# Reshaping a nanobody interface on ribosomal RNA small subunit methyltransferase G

Target, from Ruegeria pomeroyi: MMVPDANTLNVSRETFERLKIFADLVHKWNPRINLVSKRSLEDLWTRHIIDSIQVFRNAPKGDLWVDLGSGGGFPGLICAILAAEEKPETQFICVESDQRKSAFLRSAARECGIACQVISERIEHLDPLDADILSARALTDLTGLLGFAERHLKIGGTALFPKGAAWKKELQDAAKQWNFSYDAVTSLTEPQAVLLKITGVTRV

Starting nanobody (VHH): QLQLVESGGGLVQAGGSLRLSCTASGSSYIMGWFRQGPGKEREFVAVIFWNGDFTYYVDSVKGRFTISRDNAKNTLYLQMNSLKSEDTAVYYCAAQESLRNFPIYWGKGTRVTVSS

Predicted structure:
Amino acid sequence: MMVPDANTLNVSRETFERLKIFADLVHKWNPRINLVSKRSLEDLWTRHIIDSIQVFRNAPKGDLWVDLGSGGGFPGLICAILAAEEKPETQFICVESDQRKSAFLRSAARECGIACQVISERIEHLDPLDADILSARALTDLTGLLGFAERHLKIGGTALFPKGAAWKKELQDAAKQWNFSYDAVTSLTEPQAVLLKITGVTRV
Amino acid sequence: QLQLVESGGGLVQAGGSLRLSCTASGSSYIMGWFRQGPGKEREFVAVIFWNGDFTYYVDSVKGRFTISRDNAKNTLYLQMNSLKSEDTAVYYCAAQESLRNFPIYWGKGTRVTVSS
């Protein structure tokens, strides 16, 4: 599997070195705690890291970015790595209830030399976090994600949700319970998937 | 501003073959084919990364269509075999130059009609 270079990823050499440190840590920890599947480990750069960079590139400016169900750091920790140079004013919080994955996230932030708070709690048990930017990947369906956005996203904030091939059906289902505006951003890295950029979440 | 020009479309009998080409005005990280059939939304067909080793296909064309590229000529190909009437569509070339600017550049399309 080919590893892209810094120019291909549109990042500085310093940021690229941090991404390489992160990728090495995923390889080191994954046999013990299963951060990603074996197949995904072979395609880590194209399935996880590059998709997370695309989330970062579509994010608006904001002071607080909260990533829900962060798992192995996708997209939250990748975005924090990029933001260290490109958006140093943005504070990052990763919410992950699995203690082993939380330990990985804390270790990865330290080894990469970046600031990212890790909250090891169930999302449902947190007081509203008042995020400017809220992201989540592969956590739950869109209806459930919009419930988390209504609680944790600041008024005027933006939610960034990668969704798979069924995203149009998920929008139809979510519209039964939620009012929201969205933009669907596609990429050739996963042509049947989209990144949903969502604002204005209120109950029907 | 990446420009994409498709060619190779036409009328073909079911079971036949066509080869589509798309010439790009510059290099690109990812190229792909999409299609829009009568009364349908545009759908993904296949993509290929710049090194040629990584390809994706929609399930309905697996085993029948082969995507390839010639980076020296900035040209993308789609070999379409065992064509079916449901493959009738306008076929669009798509490309992304790099991850710097996420917009997808689109060609104007080439029509493929599969007759029974």
């Amino acid at each position: 599997m080919m590893v892209p270079d810094a120019n291909t990823l549109n990042v500085s050499r310093e940021t690229f070195e941090r991404l390489k440190i992160f990728a090495d840590l995923v390889h080191k920890w994954n046999p013990r705690i299963n951060l990603v599947s074996k197949r995904s480990l072979e395609d880590l750069w194209t399935r996880h890291i590059i998709d997370s960079i695309q989330v970062f590139r579509n994010a608006p400016k904001g002071d607080l970015w909260v990533d829900l169900g962060s798992g192995g750091g996708f997209p939250g920790l990748i975005c924090a790595i990029l933001a260290a140079e490109e958006k140093p004013e943005t504070q990052f919080i990763c919410v992950e209830s699995d203690q082993r994955k939380s330990a990985f996230l804390r270790s990865a932030a330290r080894e990469c030399g970046i600031a990212c708070q890790v909250i090891s709690e169930r999302i449902e048990h947190l007081d509203p976090l008042d995020a400017d930017i809220l992201s989540a990947r592969a956590l739950t369906d869109l209806t459930g994600l919009l419930g988390f956005a209504e609680r944790h996203l600041k008024i005027g904030g933006t939610a960034l949700f990668p969704k798979g091939a069924a995203w149009k059906k998920e929008l139809q289902d979510a519209a039964k319970q939620w009012n929201f505006s969205y933009d669907a951003v596609t990429s050739l890295t996963e042509p049947q998937a989209v990144l949903l950029k969502i604002t204005g979440v209120t109950r029907v | 501003q990446l420009q994409l020009v498709e060619s190779g479309g036409g009328l073909v009998q079911a079971g036949g073959s066509l080869r589509l080409s798309c010439t790009a005005s510059g290099s690109s990280y990812i190229m792909g084919w999409f299609r829009q059939g009568p009364g349908k939304e545009r759908e993904f067909v296949a993509v290929i990364f710049w090194n040629g080793d990584f390809t994706y296909y929609v399930d309905s064309v697996k085993g029948r269509f082969t995507i390839s590229r010639d980076n020296a000529k900035n040209t993308l190909y789609l070999q379409m075999n065992s064509l079916k009437s449901e493959d009738t569509a306008v076929y669009y070339c798509a490309a992304q130059e790099s991850l710097r600017n996420f917009p997808i550049y689109w060609g104007k399309g080439t029509r493929v009609t599969v007759s029974s």

Numbering is sequential along each chain and follows no antibody scheme. The structures and binding effects here are model predictions, so experiments might show something different.

The site has two main parts. The target's loop from Thr186 to Gln192 lies against the nanobody, with its Leu188 surrounded by binder Ile30, Phe34, Val47, Ala94, Gln96 and Ile104. Next to it, a helical surface including target Leu9, Ile50, Gln54 and Arg57 meets the nanobody's third binding loop, CDR3.

Each step modifies the baseline, the best design so far, and is compared with it. Substitutions carry forward only when they produce a new baseline.

## CDR3 at the helices and the Leu188 loop

Step 1 is L99I, which leaves predicted binding about the same. Leu99 in CDR3 rests against target Leu9, Ile50 and Gln54, whereas isoleucine, branching nearer the backbone, only grazes Asn10. New contacts elsewhere, such as binder Trp50 against target Ile50, may offset the loss.

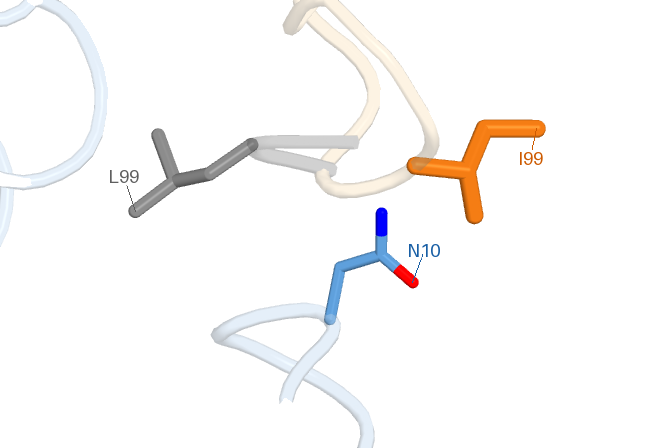
L99I near target Asn10, with the old binder overlaid on the new pose, the old side chain gray, the new one orange and target residues blue. The close-ups each come from a single predicted structure, whose polar contacts are dashed; the description keeps to bonds found in a majority of the models.

Step 2, R100L, also ranks level with the starting design. Arg100 hydrogen-bonds to target Asn10. Leucine cannot make that side-chain bond, but it touches both Asn10 and Arg57, which suggests the bond is replaceable.

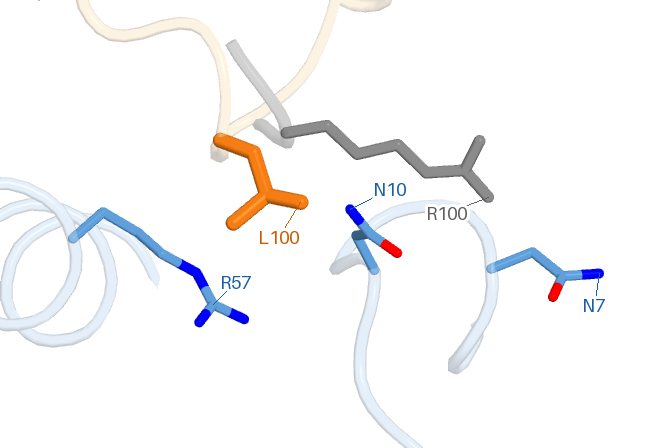
R100L with target Asn7, Asn10 and Arg57.

With Q96N in step 3, predicted affinity decreases. Gln96, early in CDR3, lies against target Leu188 and hydrogen-bonds to its backbone and to Ser187. Asparagine offers the same amide on a chain one carbon shorter, so it probably falls short of these partners. The variant has no reliable modelled pose in which to check this.

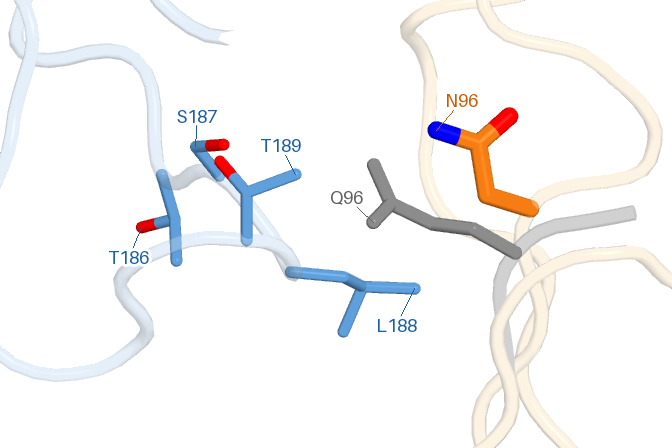
Q96N beside target Thr186, Ser187, Leu188 and Thr189.

## CDR2 and the flanks of the site

Step 4 combines N51M with F102E and ranks worse. In the baseline, Asn51 in CDR2 touches target Met2, and Phe102 in CDR3 lies on target Gln54 and Arg57. The model cannot place the variant with confidence. Replacing a packed ring with a carboxylate could be costly, but the larger side chain at 51 may also contribute.

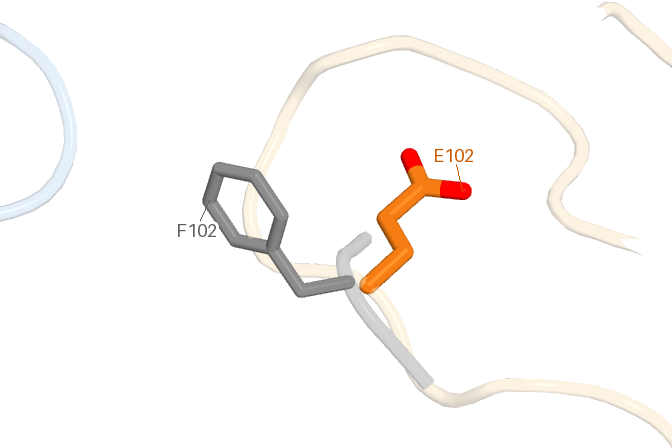
F102E, with the old binder overlaid on the new pose and no target residue near enough to draw.

N51D, in step 5, makes no clear difference to predicted affinity. Aspartate is about the size of asparagine and keeps the contact with target Met2, so a negative charge seems acceptable here. The salt bridge from binder Glu41 to target Lys168 disappears without an evident net cost.

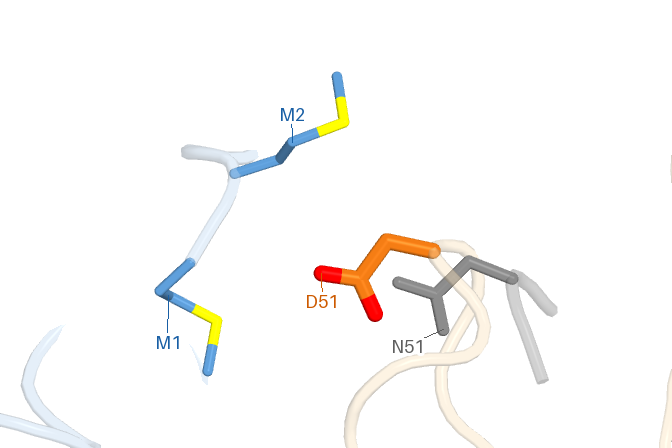
N51D next to target Met1 and Met2.

Step 6 makes the CDR2 substitution F54T, and the ranking holds steady. Phe54 sits against target Thr46, while the smaller threonine only brushes Thr46 and Met2. Binder Trp50 picks up target Thr46 and Ile50, perhaps standing in for the missing ring.

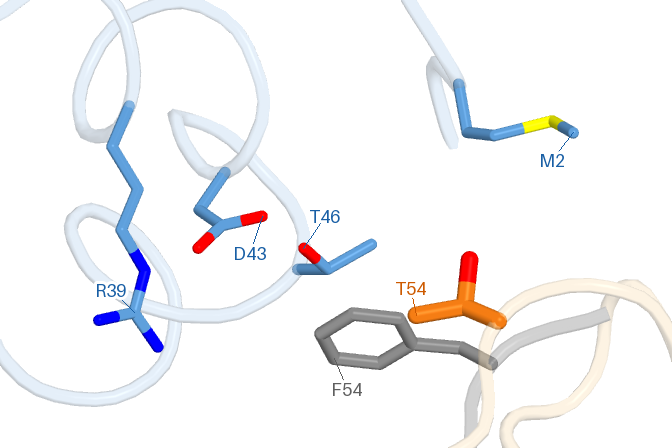
F54T with target Met2, Arg39, Asp43 and Thr46.

## The hydrophobic surface around Leu188

In step 7, I30A makes the nanobody less likely to bind, by the model. Ile30 in CDR1 presses on target Leu188 and Thr189. No dependable pose emerges for alanine, but its lone methyl group would presumably leave a gap beside the target's leucine.

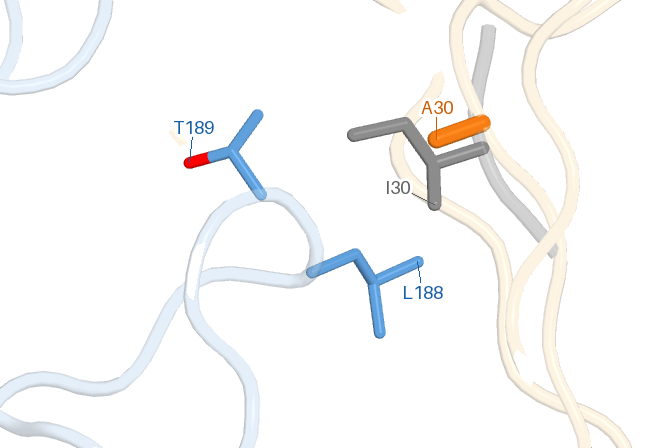
I30A facing target Leu188 and Thr189.

Step 8 pairs V47E with I104S, and predicted binding is weaker. Val47, just before CDR2, contacts target Leu188 and Pro191, and Ile104, late in CDR3, contacts target Thr186 and Leu188. Both substitutions put polar groups where nonpolar ones cover the leucine. That is a plausible cause, although the new pose is uncertain and their effects cannot be separated.

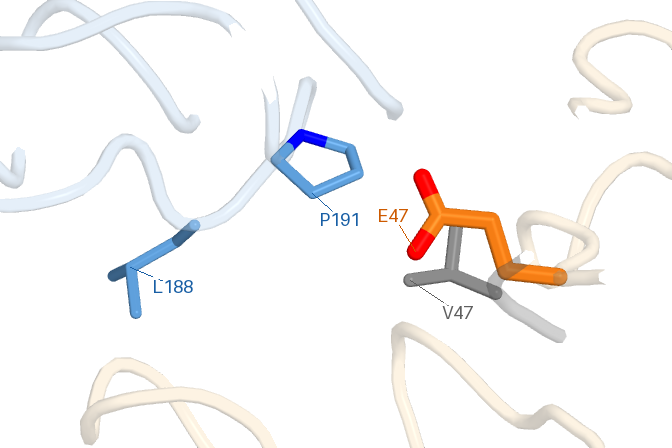
V47E with target Leu188 and Pro191.

## CDR3 along the helical surface

Step 9 introduces R100T and P103E and ranks far better, becoming the new baseline. Where Arg100 bonds to target Asn10, Thr100 hydrogen-bonds to the backbone of target Leu9 and nestles against Leu9 and Ile53. Threonine's hydroxyl and methyl groups suit such a mixed surface. Binder Leu99 also trades target Leu9 for Thr8 and gains a hydrogen bond from its own backbone to target Gln54.

Neither proline nor glutamate at 103 makes a lasting target contact, but removing a rigid proline could let CDR3 settle differently. The gain therefore belongs to the pair.

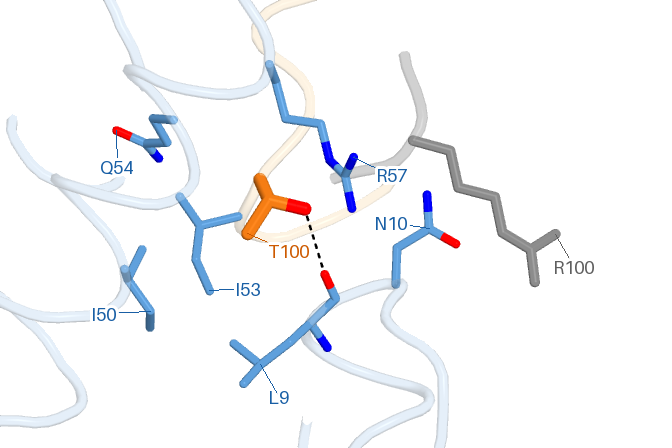
R100T among target Leu9, Asn10, Ile50, Ile53, Gln54 and Arg57, with the old binder overlaid on the new pose.

Step 10 adds A95W at the base of CDR3, and predicted affinity decreases. Alanine and tryptophan both only skim target Leu188, so direct contacts do not explain the result. The bulky ring may disturb the nanobody's own packing.

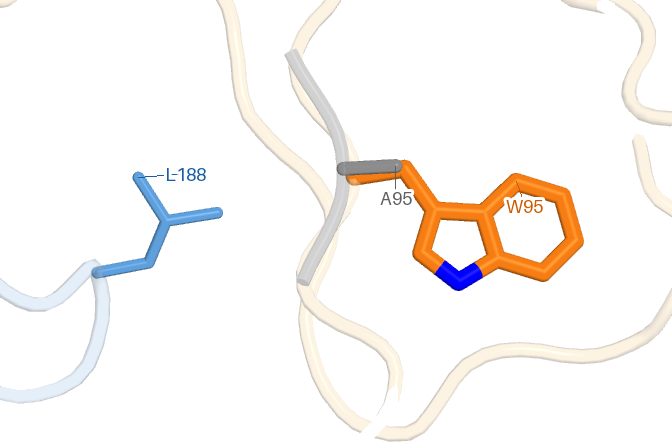
A95W near target Leu188.

T100R and F102I, together in step 11, rank worse than the baseline. Arginine returns to target Asn10, giving up threonine's contacts with Leu9 and Ile53. The baseline's Phe102 spans target Gln54, Asn58, Val185, Thr186, Ser187 and Leu195, of which isoleucine retains only Gln54 and Val185. Either loss could matter.

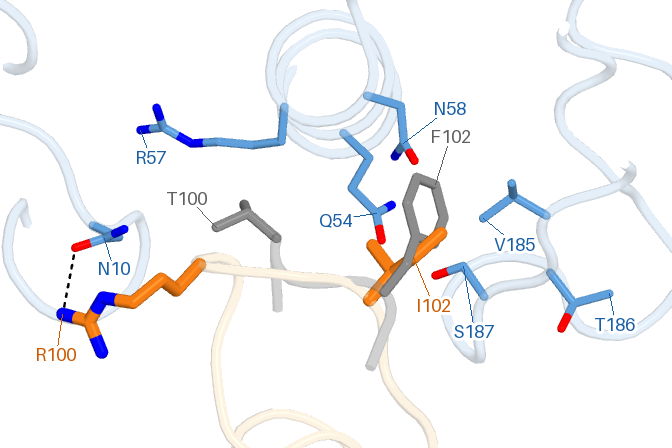
F102I and T100R with target Asn10, Gln54, Arg57, Asn58, Val185, Thr186 and Ser187.

Step 12 combines T100R with Y29F, and predicted binding is essentially unchanged. Either ring at 29, in CDR1, touches target Thr8. Arg100 again exchanges target Leu9 and Ile53 for Asn10, and the backbone bond from binder Leu99 to target Gln54 is lost.

Unless Phe29 compensates, this suggests that Thr100 is dispensable, that P103E contributes in step 9, and that F102I is costly in step 11. The baseline keeps Tyr29 and Thr100.

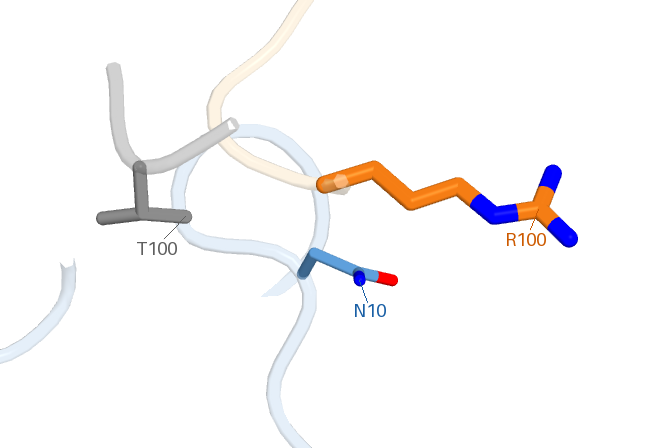
T100R beside target Asn10, with the old binder overlaid on the new pose.

## Where helix, strand and loop meet

In step 13, F102H increases predicted affinity and joins the baseline. Histidine keeps the contacts with target Gln54, Val185, Thr186 and Ser187, loses Leu195 and forms a hydrogen bond to Asn58. The smaller ring may fit this partly polar junction more comfortably. Binder Ile104 also gains contact with target Ser187.

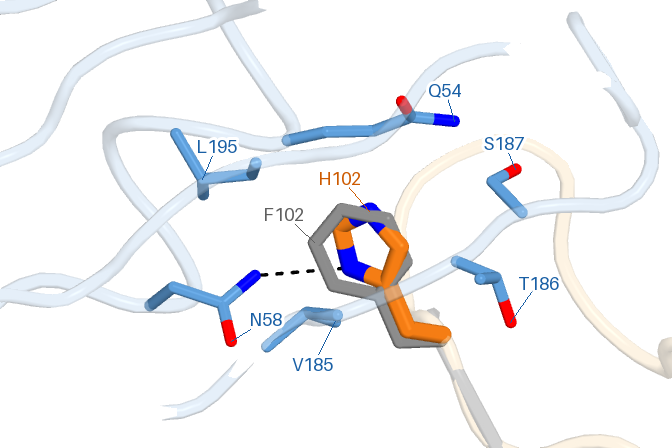
F102H with target Gln54, Asn58, Val185, Thr186, Ser187 and Leu195.

Step 14, Y56S with I104F, ranks far worse. Tyr56, just past CDR2, has only a glancing contact with target Thr189 in the baseline, while Ile104 fits against target Ser187 and Leu188. Phenylalanine may crowd that loop, and serine may remove support near it. With two substitutions and no trustworthy pose, the cause stays open.

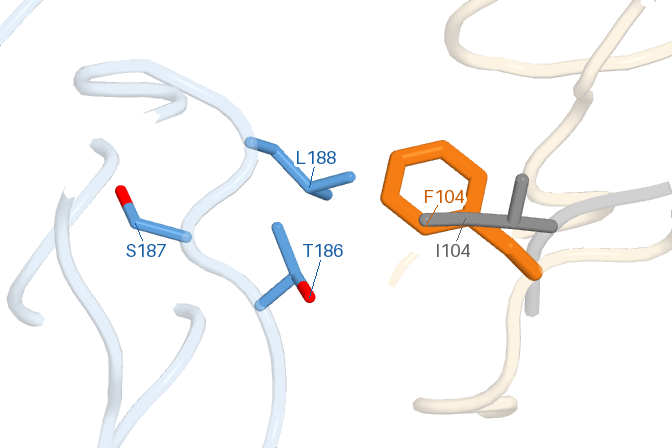
I104F beside target Thr186, Ser187 and Leu188.

Q96F and T100N come together in step 15, and predicted binding is much weaker. Phenylalanine cannot reproduce Gln96's side-chain hydrogen bonding at target Ser187 and Leu188, and asparagine lacks threonine's methyl group for the surface at target Leu9 and Ile53. The model finds no convincing pose. Steps 3 and 12 make Q96F the likelier cause, though it is not tested alone.

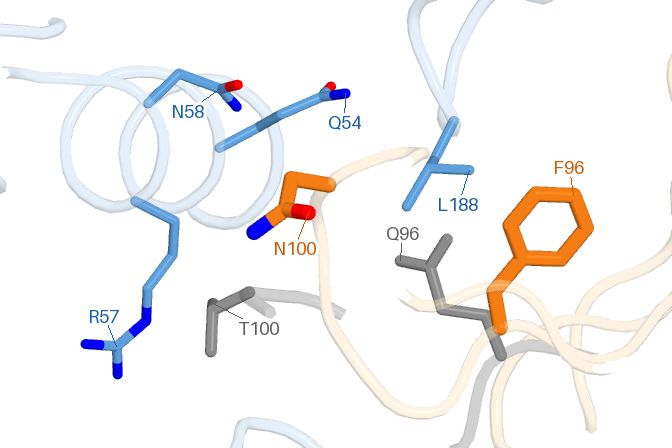
T100N and Q96F with target Gln54, Arg57, Asn58 and Leu188, with the old binder overlaid on the new pose.

Step 16, H102M, is more likely to bind by the model and becomes the baseline. Methionine keeps target Gln54, Val185, Thr186 and Ser187 and reaches Leu195, while giving up the hydrogen bond to Asn58, which thus appears unnecessary. Phenylalanine also reaches Leu195, so that contact alone is no explanation. A slim, flexible side chain may simply fit this space with less strain.

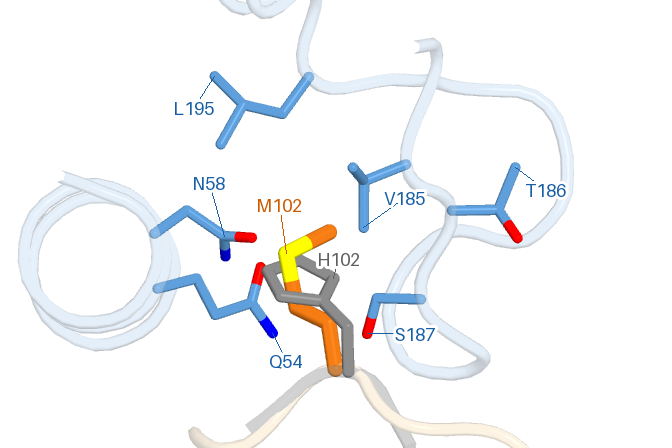
H102M with target Gln54, Asn58, Val185, Thr186, Ser187 and Leu195.

With L99V in step 17, the design ranks worse. Valine preserves the contacts with target Thr8 and Ile50 and the backbone bond to Gln54, and even adds Thr189. The contacts do not account for the decline, though the shorter side chain may fill the space less well.

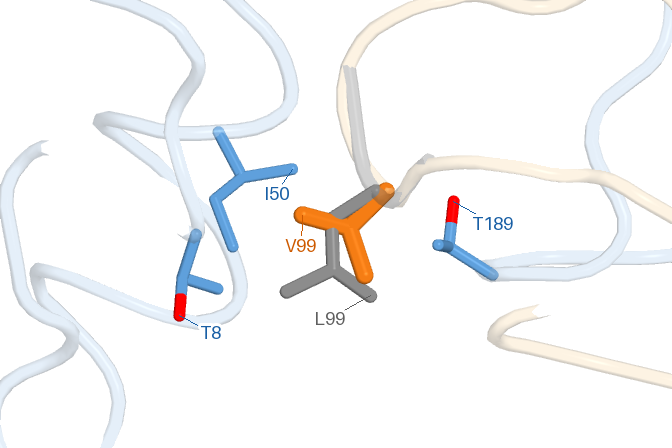
L99V with target Thr8, Ile50 and Thr189.

## The whole interface

The best design comes from step 16. It carries R100T, F102M and P103E relative to the start, ranks far better than the start and has a confidently predicted interface.

Final nanobody: QLQLVESGGGLVQAGGSLRLSCTASGSSYIMGWFRQGPGKEREFVAVIFWNGDFTYYVDSVKGRFTISRDNAKNTLYLQMNSLKSEDTAVYYCAAQESLTNMEIYWGKGTRVTVSS

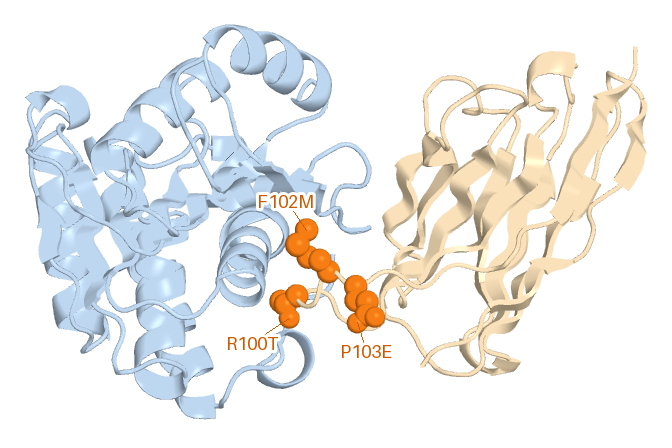
The final complex, with the target pale blue, the binder pale orange and the side chains that differ from the start as orange spheres.

The predictions favor a close hydrophobic enclosure for target Leu188, built from binder Ile30, Phe34, Val47, Ala94 and Ile104, with Gln96 long enough to hydrogen-bond to the target loop. On the helical side they favor leucine over valine at binder position 99. At 102, between the target's helix and strands, they prefer flexible methionine to histidine, and histidine to phenylalanine. Thr100 and Glu103 are favored as a pair, possibly through loop shape as much as direct contact.

The model tolerates the single substitutions N51D, F54T and R100L. It disfavors shortening binder Ile30 or Gln96 and adding bulk at 95. On the less direct evidence of paired substitutions, it also argues against a negative charge at 102 and against polar replacements or oversized rings in the surface that holds target Leu188.